Recognition of an isoprenyl transferase by a helical minibinder

The target is an isoprenyl transferase from Chloroflexota. All structures and effects described here come from computation rather than experiment.

Target sequence: MTANPEVSKRSKNGKQSVPNHVAIIMDGNGRWAESRGLDVSEGHHAGFENLKRVVADFAKRGVGYLTLFAFSTENWDRPESEVNGILELAIAVIAHEAQQLHENGVRIKHLGQVDRLSPELRDELEQAVEMTAKNTGLTLGIAFDYGGRAEITYAVRQLIADGVPIDEIDESKFAEYLYTTDMPDVDLLIRTGGDFRISNFLLWQTAYSEFYSSETCWPDFFGEQVDQAFESFNERQRRFGKRI

Starting binder: ELTREELAKAFTEEFDKLYKEARKELDEAADDGDDDGADAIMAFLQFLEMLYMLVMTIMAVTD

Here is the predicted structure of the unmutated complex.
Amino acid sequence: MTANPEVSKRSKNGKQSVPNHVAIIMDGNGRWAESRGLDVSEGHHAGFENLKRVVADFAKRGVGYLTLFAFSTENWDRPESEVNGILELAIAVIAHEAQQLHENGVRIKHLGQVDRLSPELRDELEQAVEMTAKNTGLTLGIAFDYGGRAEITYAVRQLIADGVPIDEIDESKFAEYLYTTDMPDVDLLIRTGGDFRISNFLLWQTAYSEFYSSETCWPDFFGEQVDQAFESFNERQRRFGKRI
Amino acid sequence: ELTREELAKAFTEEFDKLYKEARKELDEAADDGDDDGADAIMAFLQFLEMLYMLVMTIMAVTD
Repeated sequence: MTANPEVSKRSKNGKQSVPNHVAIIMDGNGRWAESRGLDVSEGHHAGFENLKRVVADFAKRGVGYLTLFAFSTENWDRPESEVNGILELAIAVIAHEAQQLHENGVRIKHLGQVDRLSPELRDELEQAVEMTAKNTGLTLGIAFDYGGRAEITYAVRQLIADGVPIDEIDESKFAEYLYTTDMPDVDLLIRTGGDFRISNFLLWQTAYSEFYSSETCWPDFFGEQVDQAFESFNERQRRFGKRI
Repeated sequence: ELTREELAKAFTEEFDKLYKEARKELDEAADDGDDDGADAIMAFLQFLEMLYMLVMTIMAVTD
């Protein structure tokens, strides 16, 4: 599953441009399950099945960058013995998949803090990022332990720590301090599940994005639903140009 | 020395177990009017969802 970032921009024919960087707030798994009388965990399983479809579809369409956001929180409190089992399994899966990620040509980017992850999970995630860093296929941004306000304030502190002169601080320089420094800004931001808000996702990177809010819950957001989002993006680009 | 499929299954089963247990605890906290307990349980559910999505995103890309 690979995509050339340069191919995912507007087509020369003008009518079928594909957004280069798509960001998705994947919402609605719980509501999808509840409306069907299913356990909420079944909604997350269905969301995963859809993720497989959408990643393959976006790669086939030539999307260069896909950034995914699942809501995160910092304030849970559980004994280590209760969570160590699932953390060890997560680490084992990531370690097992790392070589296949690399062979598929996918570049993994982590957007978020690493200092609050268990050391073992952090190391496995960083290893996957480093192993895939030079790959030229689809770039997959994973917003894990991410907050847009926190990203911005951290970037400010780093600018100050580096002693960047005031006269050199512009949008381009500031963007170098974000998790997305080697990624283009978001062309299309999609939120599924019916809400029309950003929820602290990619606050800087979406400044000029087209925003598409879908009533469809994440597990059902594929095929024609993706077509409608891309169609909306193309229509807005034709009428308003890329500044809108 | 588990295969890819056995690892994924073990992870998913552990997620399902913890998630269902935490959902049950949330219902009990809500029935008891324990707002602080309910908030902590919701945070844990969100952590589990986030961990599930991280792992499954990586698997989706290698699939």

The binder has 63 residues and two helices. Its first helix runs along the target's I86, L89 and H96 and also meets H44 and H45. Its second extends from the target's W76 past F144, I142 and F48 to L101. At the edges, binder R4 and E25 form salt bridges with target E97 and R78, respectively. This design is the initial lead, and every substitution is made in the binder.

1. Within the binder, R4E and L18V sharply decrease the predicted affinity for the target. The variant cannot be placed reliably, so its contacts are unknown. Glutamate would plausibly repel the target's E97, which arginine attracts, while the shorter valine may lose leucine's contact with target I86.

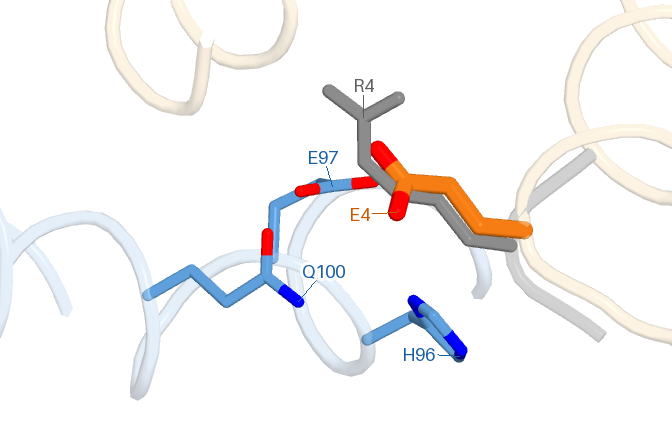
R4E beside target H96, E97 and Q100, with the old side chain gray, the new one orange and target residues blue. Only one of the repeated predictions is pictured each time, with dashes for its possible hydrogen bonds; a bond that most other predictions lack is treated as absent in the text.

2. With E14S, E25D and A60I, the modelled affinity falls steeply. Serine keeps contact with the target's I86 but loses L89, and aspartate retains the salt bridge to target R78. Isoleucine adds the target's F48 and V55 to alanine's neighbors, L51 and K52. It may crowd this site, though the three effects cannot be separated.

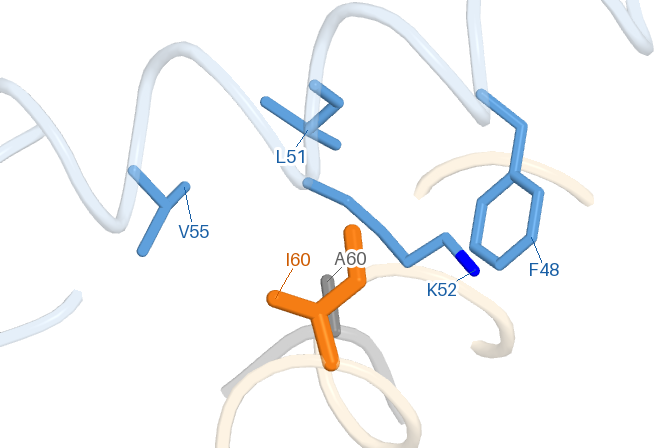
A60I with target F48, L51, K52 and V55.

3. In predicted binding, F44Y and Y52F make the binder superior to the current lead, and both are carried forward. One hydroxyl is added and another removed, yet ring 44 still meets the target's W76, R78 and V83, and ring 52 its H44, H45 and F48. Binder E25 no longer lies close to the like-charged target E82, which may help, but the contacts single out neither substitution.

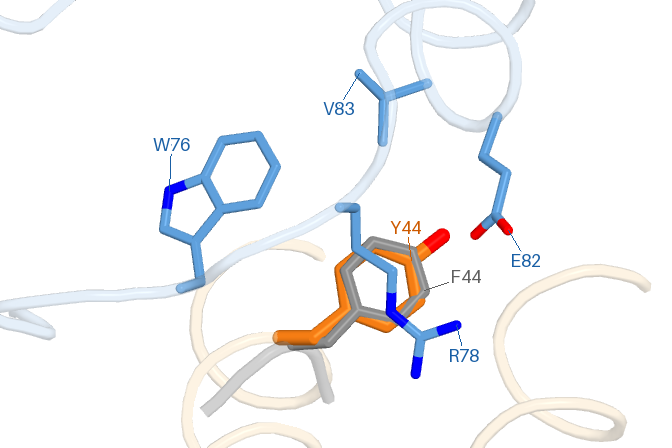
F44Y with target W76, R78, E82 and V83.

4. The R4A and M50L substitutions greatly decrease the computed affinity. Alanine hardly reaches the target's H96 and E97 and cannot form arginine's salt bridge. Leucine keeps methionine's contacts with target A70 and F144, exchanging D145 for S72. The lost charge pair is a plausible cause, consistent with variant 1.

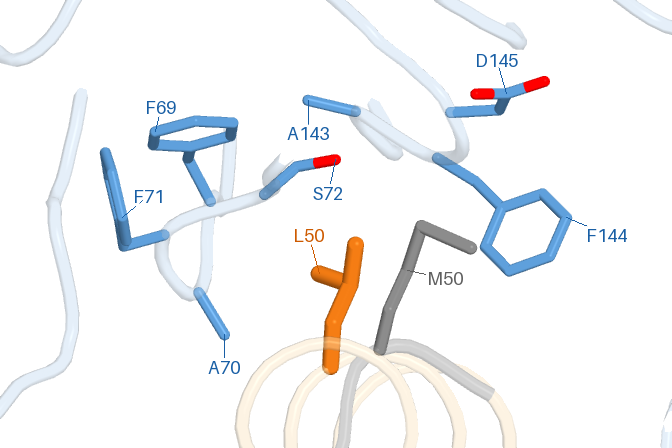
M50L with target A70, S72, F144, D145 and their neighbors.

5. With L18P and F47A, the predicted affinity drops heavily, and no dependable binding arrangement emerges. Proline probably distorts the first helix where leucine meets the target's I86, while alanine removes the ring that rests against target W76. Either could suffice.

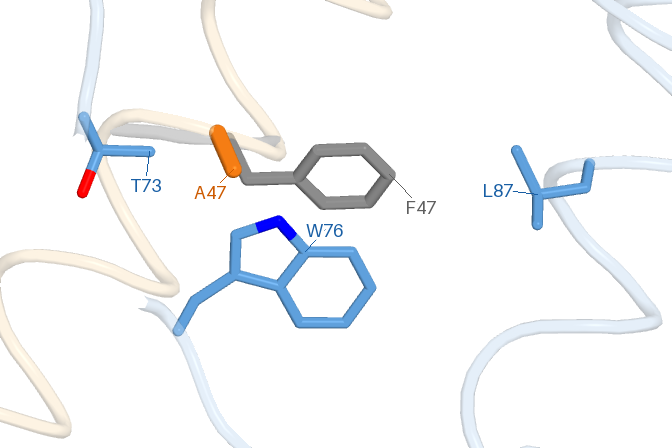
F47A, overlaid on the earlier design's pose, with target T73, W76 and L87.

6. For binding the target, Q46Y and M53T are predicted to leave the binder on par with the current lead, which is retained. Tyrosine keeps glutamine's contact with the target's T73 and adds F71. Threonine touches target A70 in place of methionine's M26. Both sites appear tolerant, unless a gain offsets a loss.

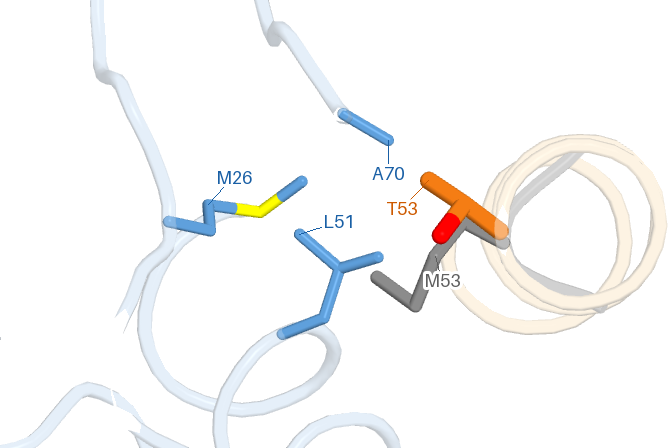
M53T with target M26, L51 and A70.

7. The L7T and M53I substitutions do not appreciably alter the modelled affinity, and neither is kept. Threonine preserves leucine's contacts with the target's A92 and H96, adds V93 and hydrogen-bonds to H96. Isoleucine touches target A70 as well as M26. Additional contacts evidently need not bring a predicted gain.

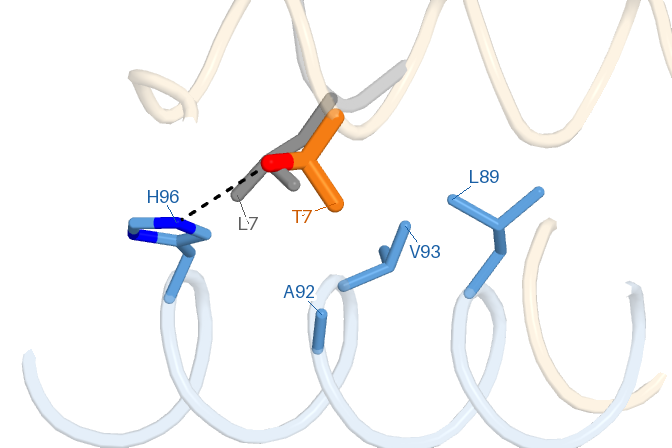
L7T with target L89, A92, V93 and H96.

8. With L2M, A40S and M50Q, the predicted affinity rises, and this variant becomes the current lead. Residue 2 still only grazes the target's H96, and S40 now brushes its W76 and D77. Glutamine keeps methionine's contact with target F144 while hydrogen-bonding to S72 and the backbone of A70 and D145. An amide suits these polar loop groups, although its contribution is not isolated. Binder Q46 also gains a hydrogen bond to the backbone of target T73.

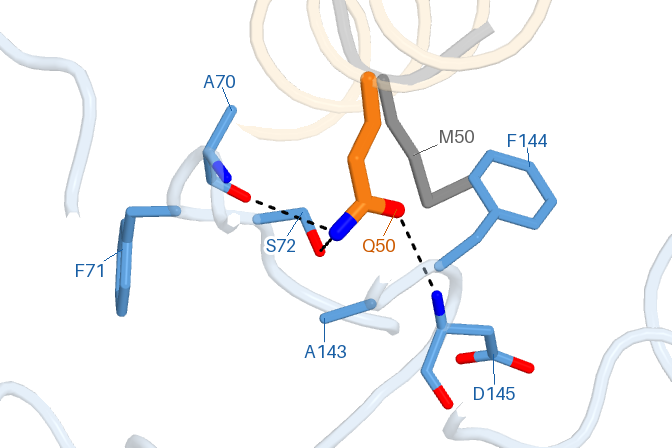
M50Q with target A70, S72, F144, D145 and their neighbors.

9. By prediction, D16Y and S40Y make the binder roughly equal to the current lead, and they are set aside. Residue 16 trades its hydrogen bond to the target's H45 for one to H44, while binder Y19 loses its own bond to that histidine. Y40 settles against target N75 and W76. The gains and losses may cancel.

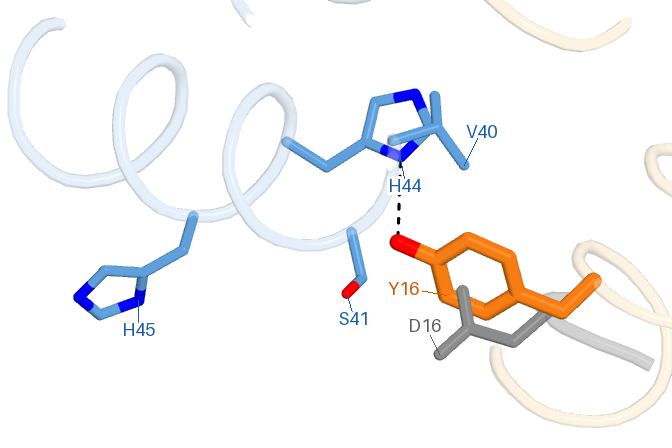
D16Y with target V40, S41, H44 and H45.

10. Together, E25D and L48I markedly decrease the computed affinity. Aspartate still pairs with the target's R78, and residue 48 gives up only a glancing contact with target I86. Elsewhere, binder Y19 and Q46 lose their hydrogen bonds to the target. The shorter acid, or a β-branched residue in the helix, may shift the fit, but the local contacts explain little.

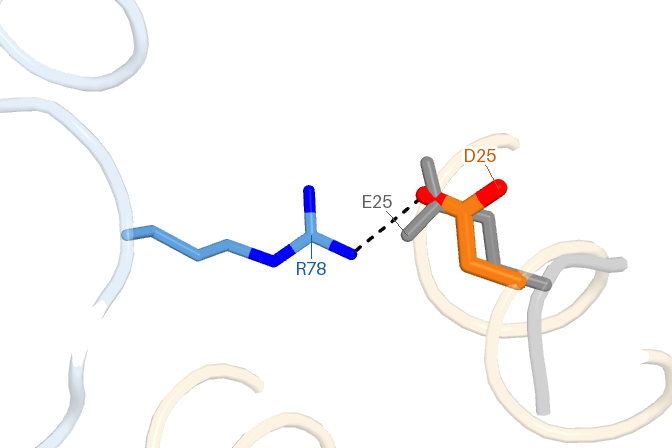
E25D with target R78.

11. With D16L and M56Y, the expected affinity falls a long way. Leucine touches the target's S41 and forfeits aspartate's hydrogen bond to H45, while tyrosine meets target F48 as methionine does. Since variant 9 tolerates losing that bond, suspicion falls on the bulky ring at 56, without proof.

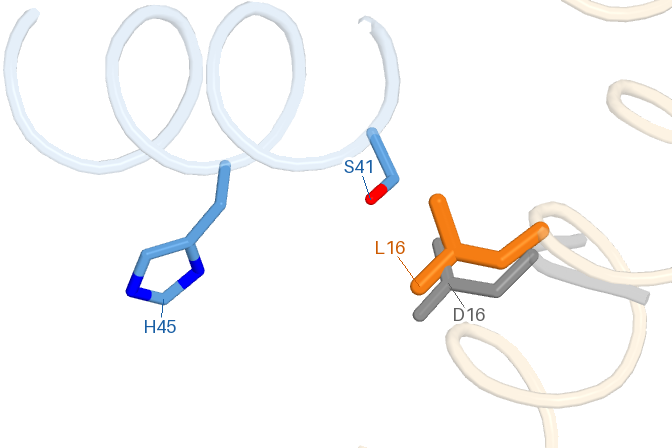
D16L with target S41 and H45.

12. In modelled binding, F11P and F52I make the binder far inferior to the current lead, with no trustworthy placement on the target. The substitutions remove one ring from the target's I86, L89 and A90 and another from its H44, H45 and F48. Proline probably also disrupts the first helix.

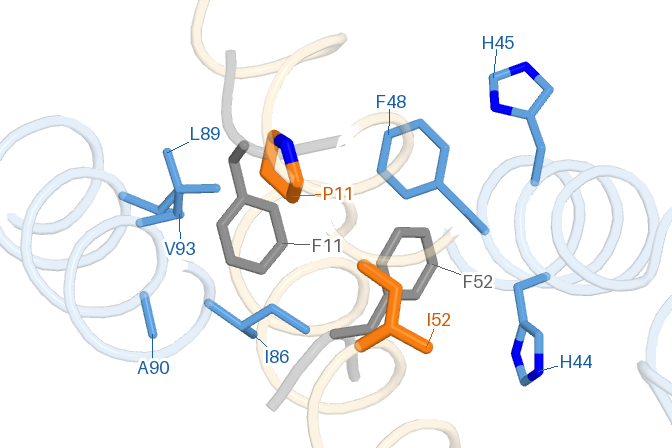
F11P and F52I with target H44, H45, F48, I86, L89, A90 and V93.

13. The L18Y, E25Q and Y44I substitutions strongly decrease the predicted affinity. Y18 keeps the target's I86, adds V83 and hydrogen-bonds to the backbone of G85. Neutral Q25, however, loses the salt bridge to target R78, and I44 abandons the target's W76, R78 and V83 for P79. Losing both partners of R78 may outweigh the additions.

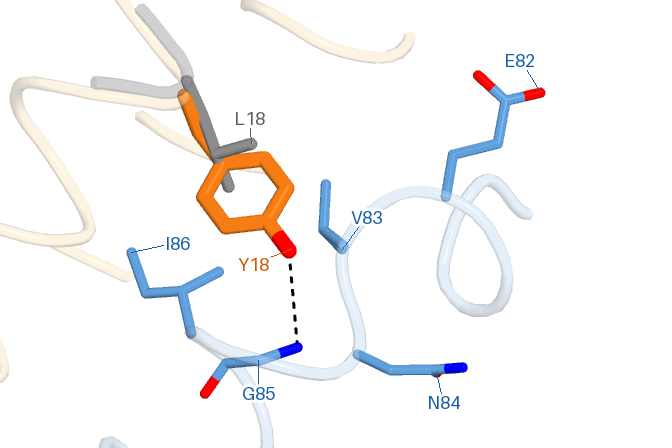
L18Y with target V83, G85, I86 and their neighbors.

14. With L7W and F11M, the computed affinity falls substantially. Tryptophan exchanges the target's H96 for L89, and binder R4 loses its packing against target H96 and E97. Methionine keeps phenylalanine's neighbors, the target's I86, L89 and A90. The large indole may displace this end of the helix, or methionine may fill the ring's space poorly.

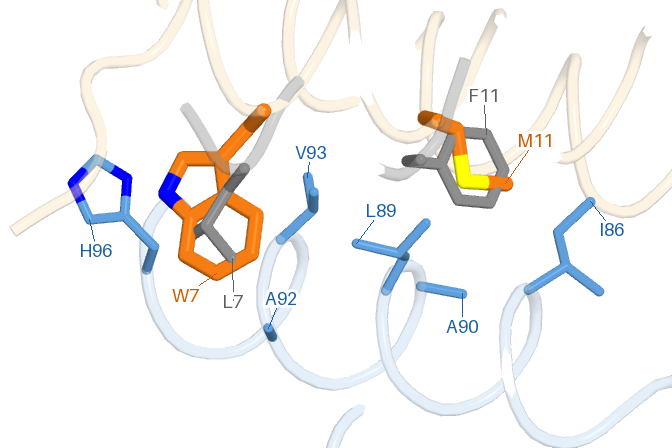
L7W and F11M with target I86, L89, A90, A92, V93 and H96.

15. As modelled, D16N and Q50A leave the binder comparable in affinity to the current lead, which stays in place. Asparagine moves from the target's H45 to S41. Alanine touches target A70, S72 and F144 but makes none of glutamine's hydrogen bonds. Those bonds therefore seem dispensable, perhaps because they only repay the cost of taking an amide out of water.

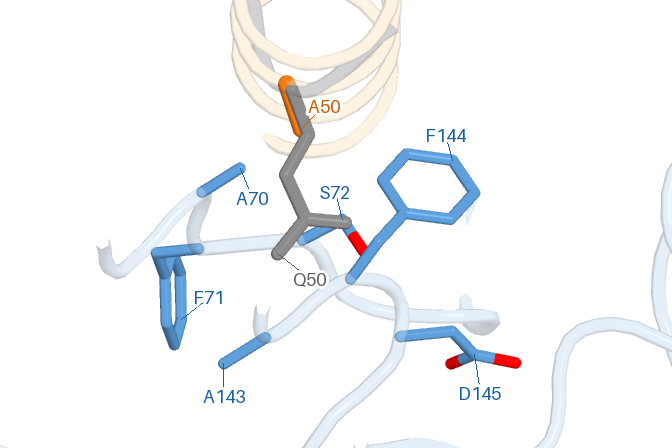
Q50A with target A70, S72, F144, D145 and their neighbors.

16. Combined, R4Q, L7Y and A43G severely decrease the predicted affinity. Glutamine still touches the target's H96 and E97 but forms no salt bridge, and tyrosine loses leucine's contact with target V93. Glycine scarcely reaches the target's N75 and W76, which alanine contacts, and may loosen the helix. Any of these could contribute.

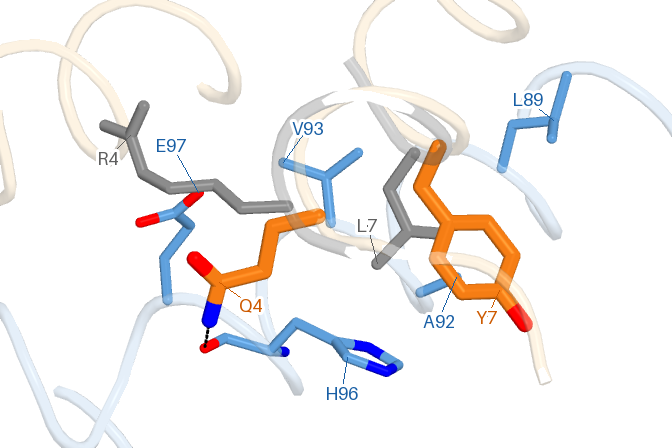
L7Y and R4Q with target L89, A92, V93, H96 and E97.

17. With E14I, R23N and M56V, the modelled affinity falls sharply. Residue 14 still meets the target's I86 and L89, and residue 56 its F48, while asparagine loses arginine's faint contact with target E34 and V40. Binder Y19 loses its hydrogen bond to target H44, but so it does in variants 9 and 15. The contacts offer no clear explanation.

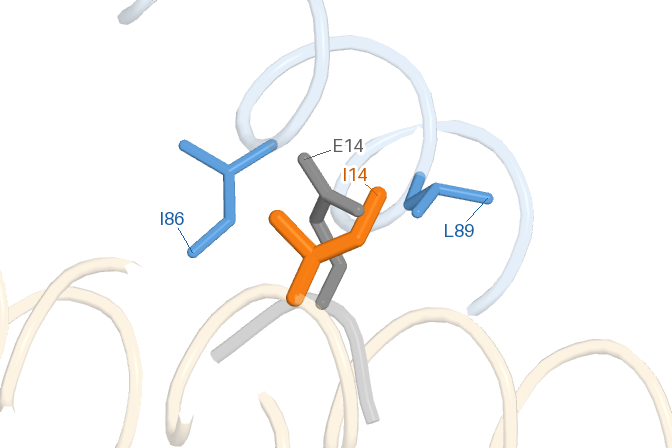
E14I with target I86 and L89.

The best design overall is variant 8, carrying L2M, A40S, F44Y, M50Q and Y52F. Its interface is modelled with confidence, and its predicted binding is far better than that of the starting design.

Final binder: EMTREELAKAFTEEFDKLYKEARKELDEAADDGDDDGADSIMAYLQFLEQLFMLVMTIMAVTD

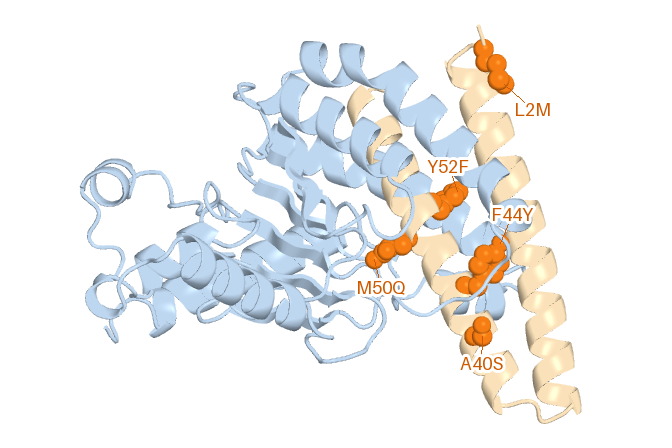
The final complex, with the target pale blue, the binder pale orange and side chains that differ from the start as orange spheres.

For this target, the predictions favor a largely hydrophobic interface with charge pairs at its edges, although the grouped substitutions make each preference an inference. Aromatic binder residues appear to carry much of it: F11 against the target's I86, L89 and A90, Y44 and F47 against its W76, and F52 against its H44, H45 and F48. Binder L51, L54, V55, I58 and V61 supply further nonpolar contact but are never varied. Arginine is favored at binder position 4, opposite target E97, and glutamate at 25, opposite target R78.

The predictions also favor keeping the binder's E14, L18, M56 and small A60. Glutamine suits position 50, though alanine is tolerated, and positions 16, 40, 46 and 53 allow some variety. They disfavor prolines in the first helix, large rings at 7, removal of the aromatic side chains, and any shortening or neutralizing of the two salt-bridging residues.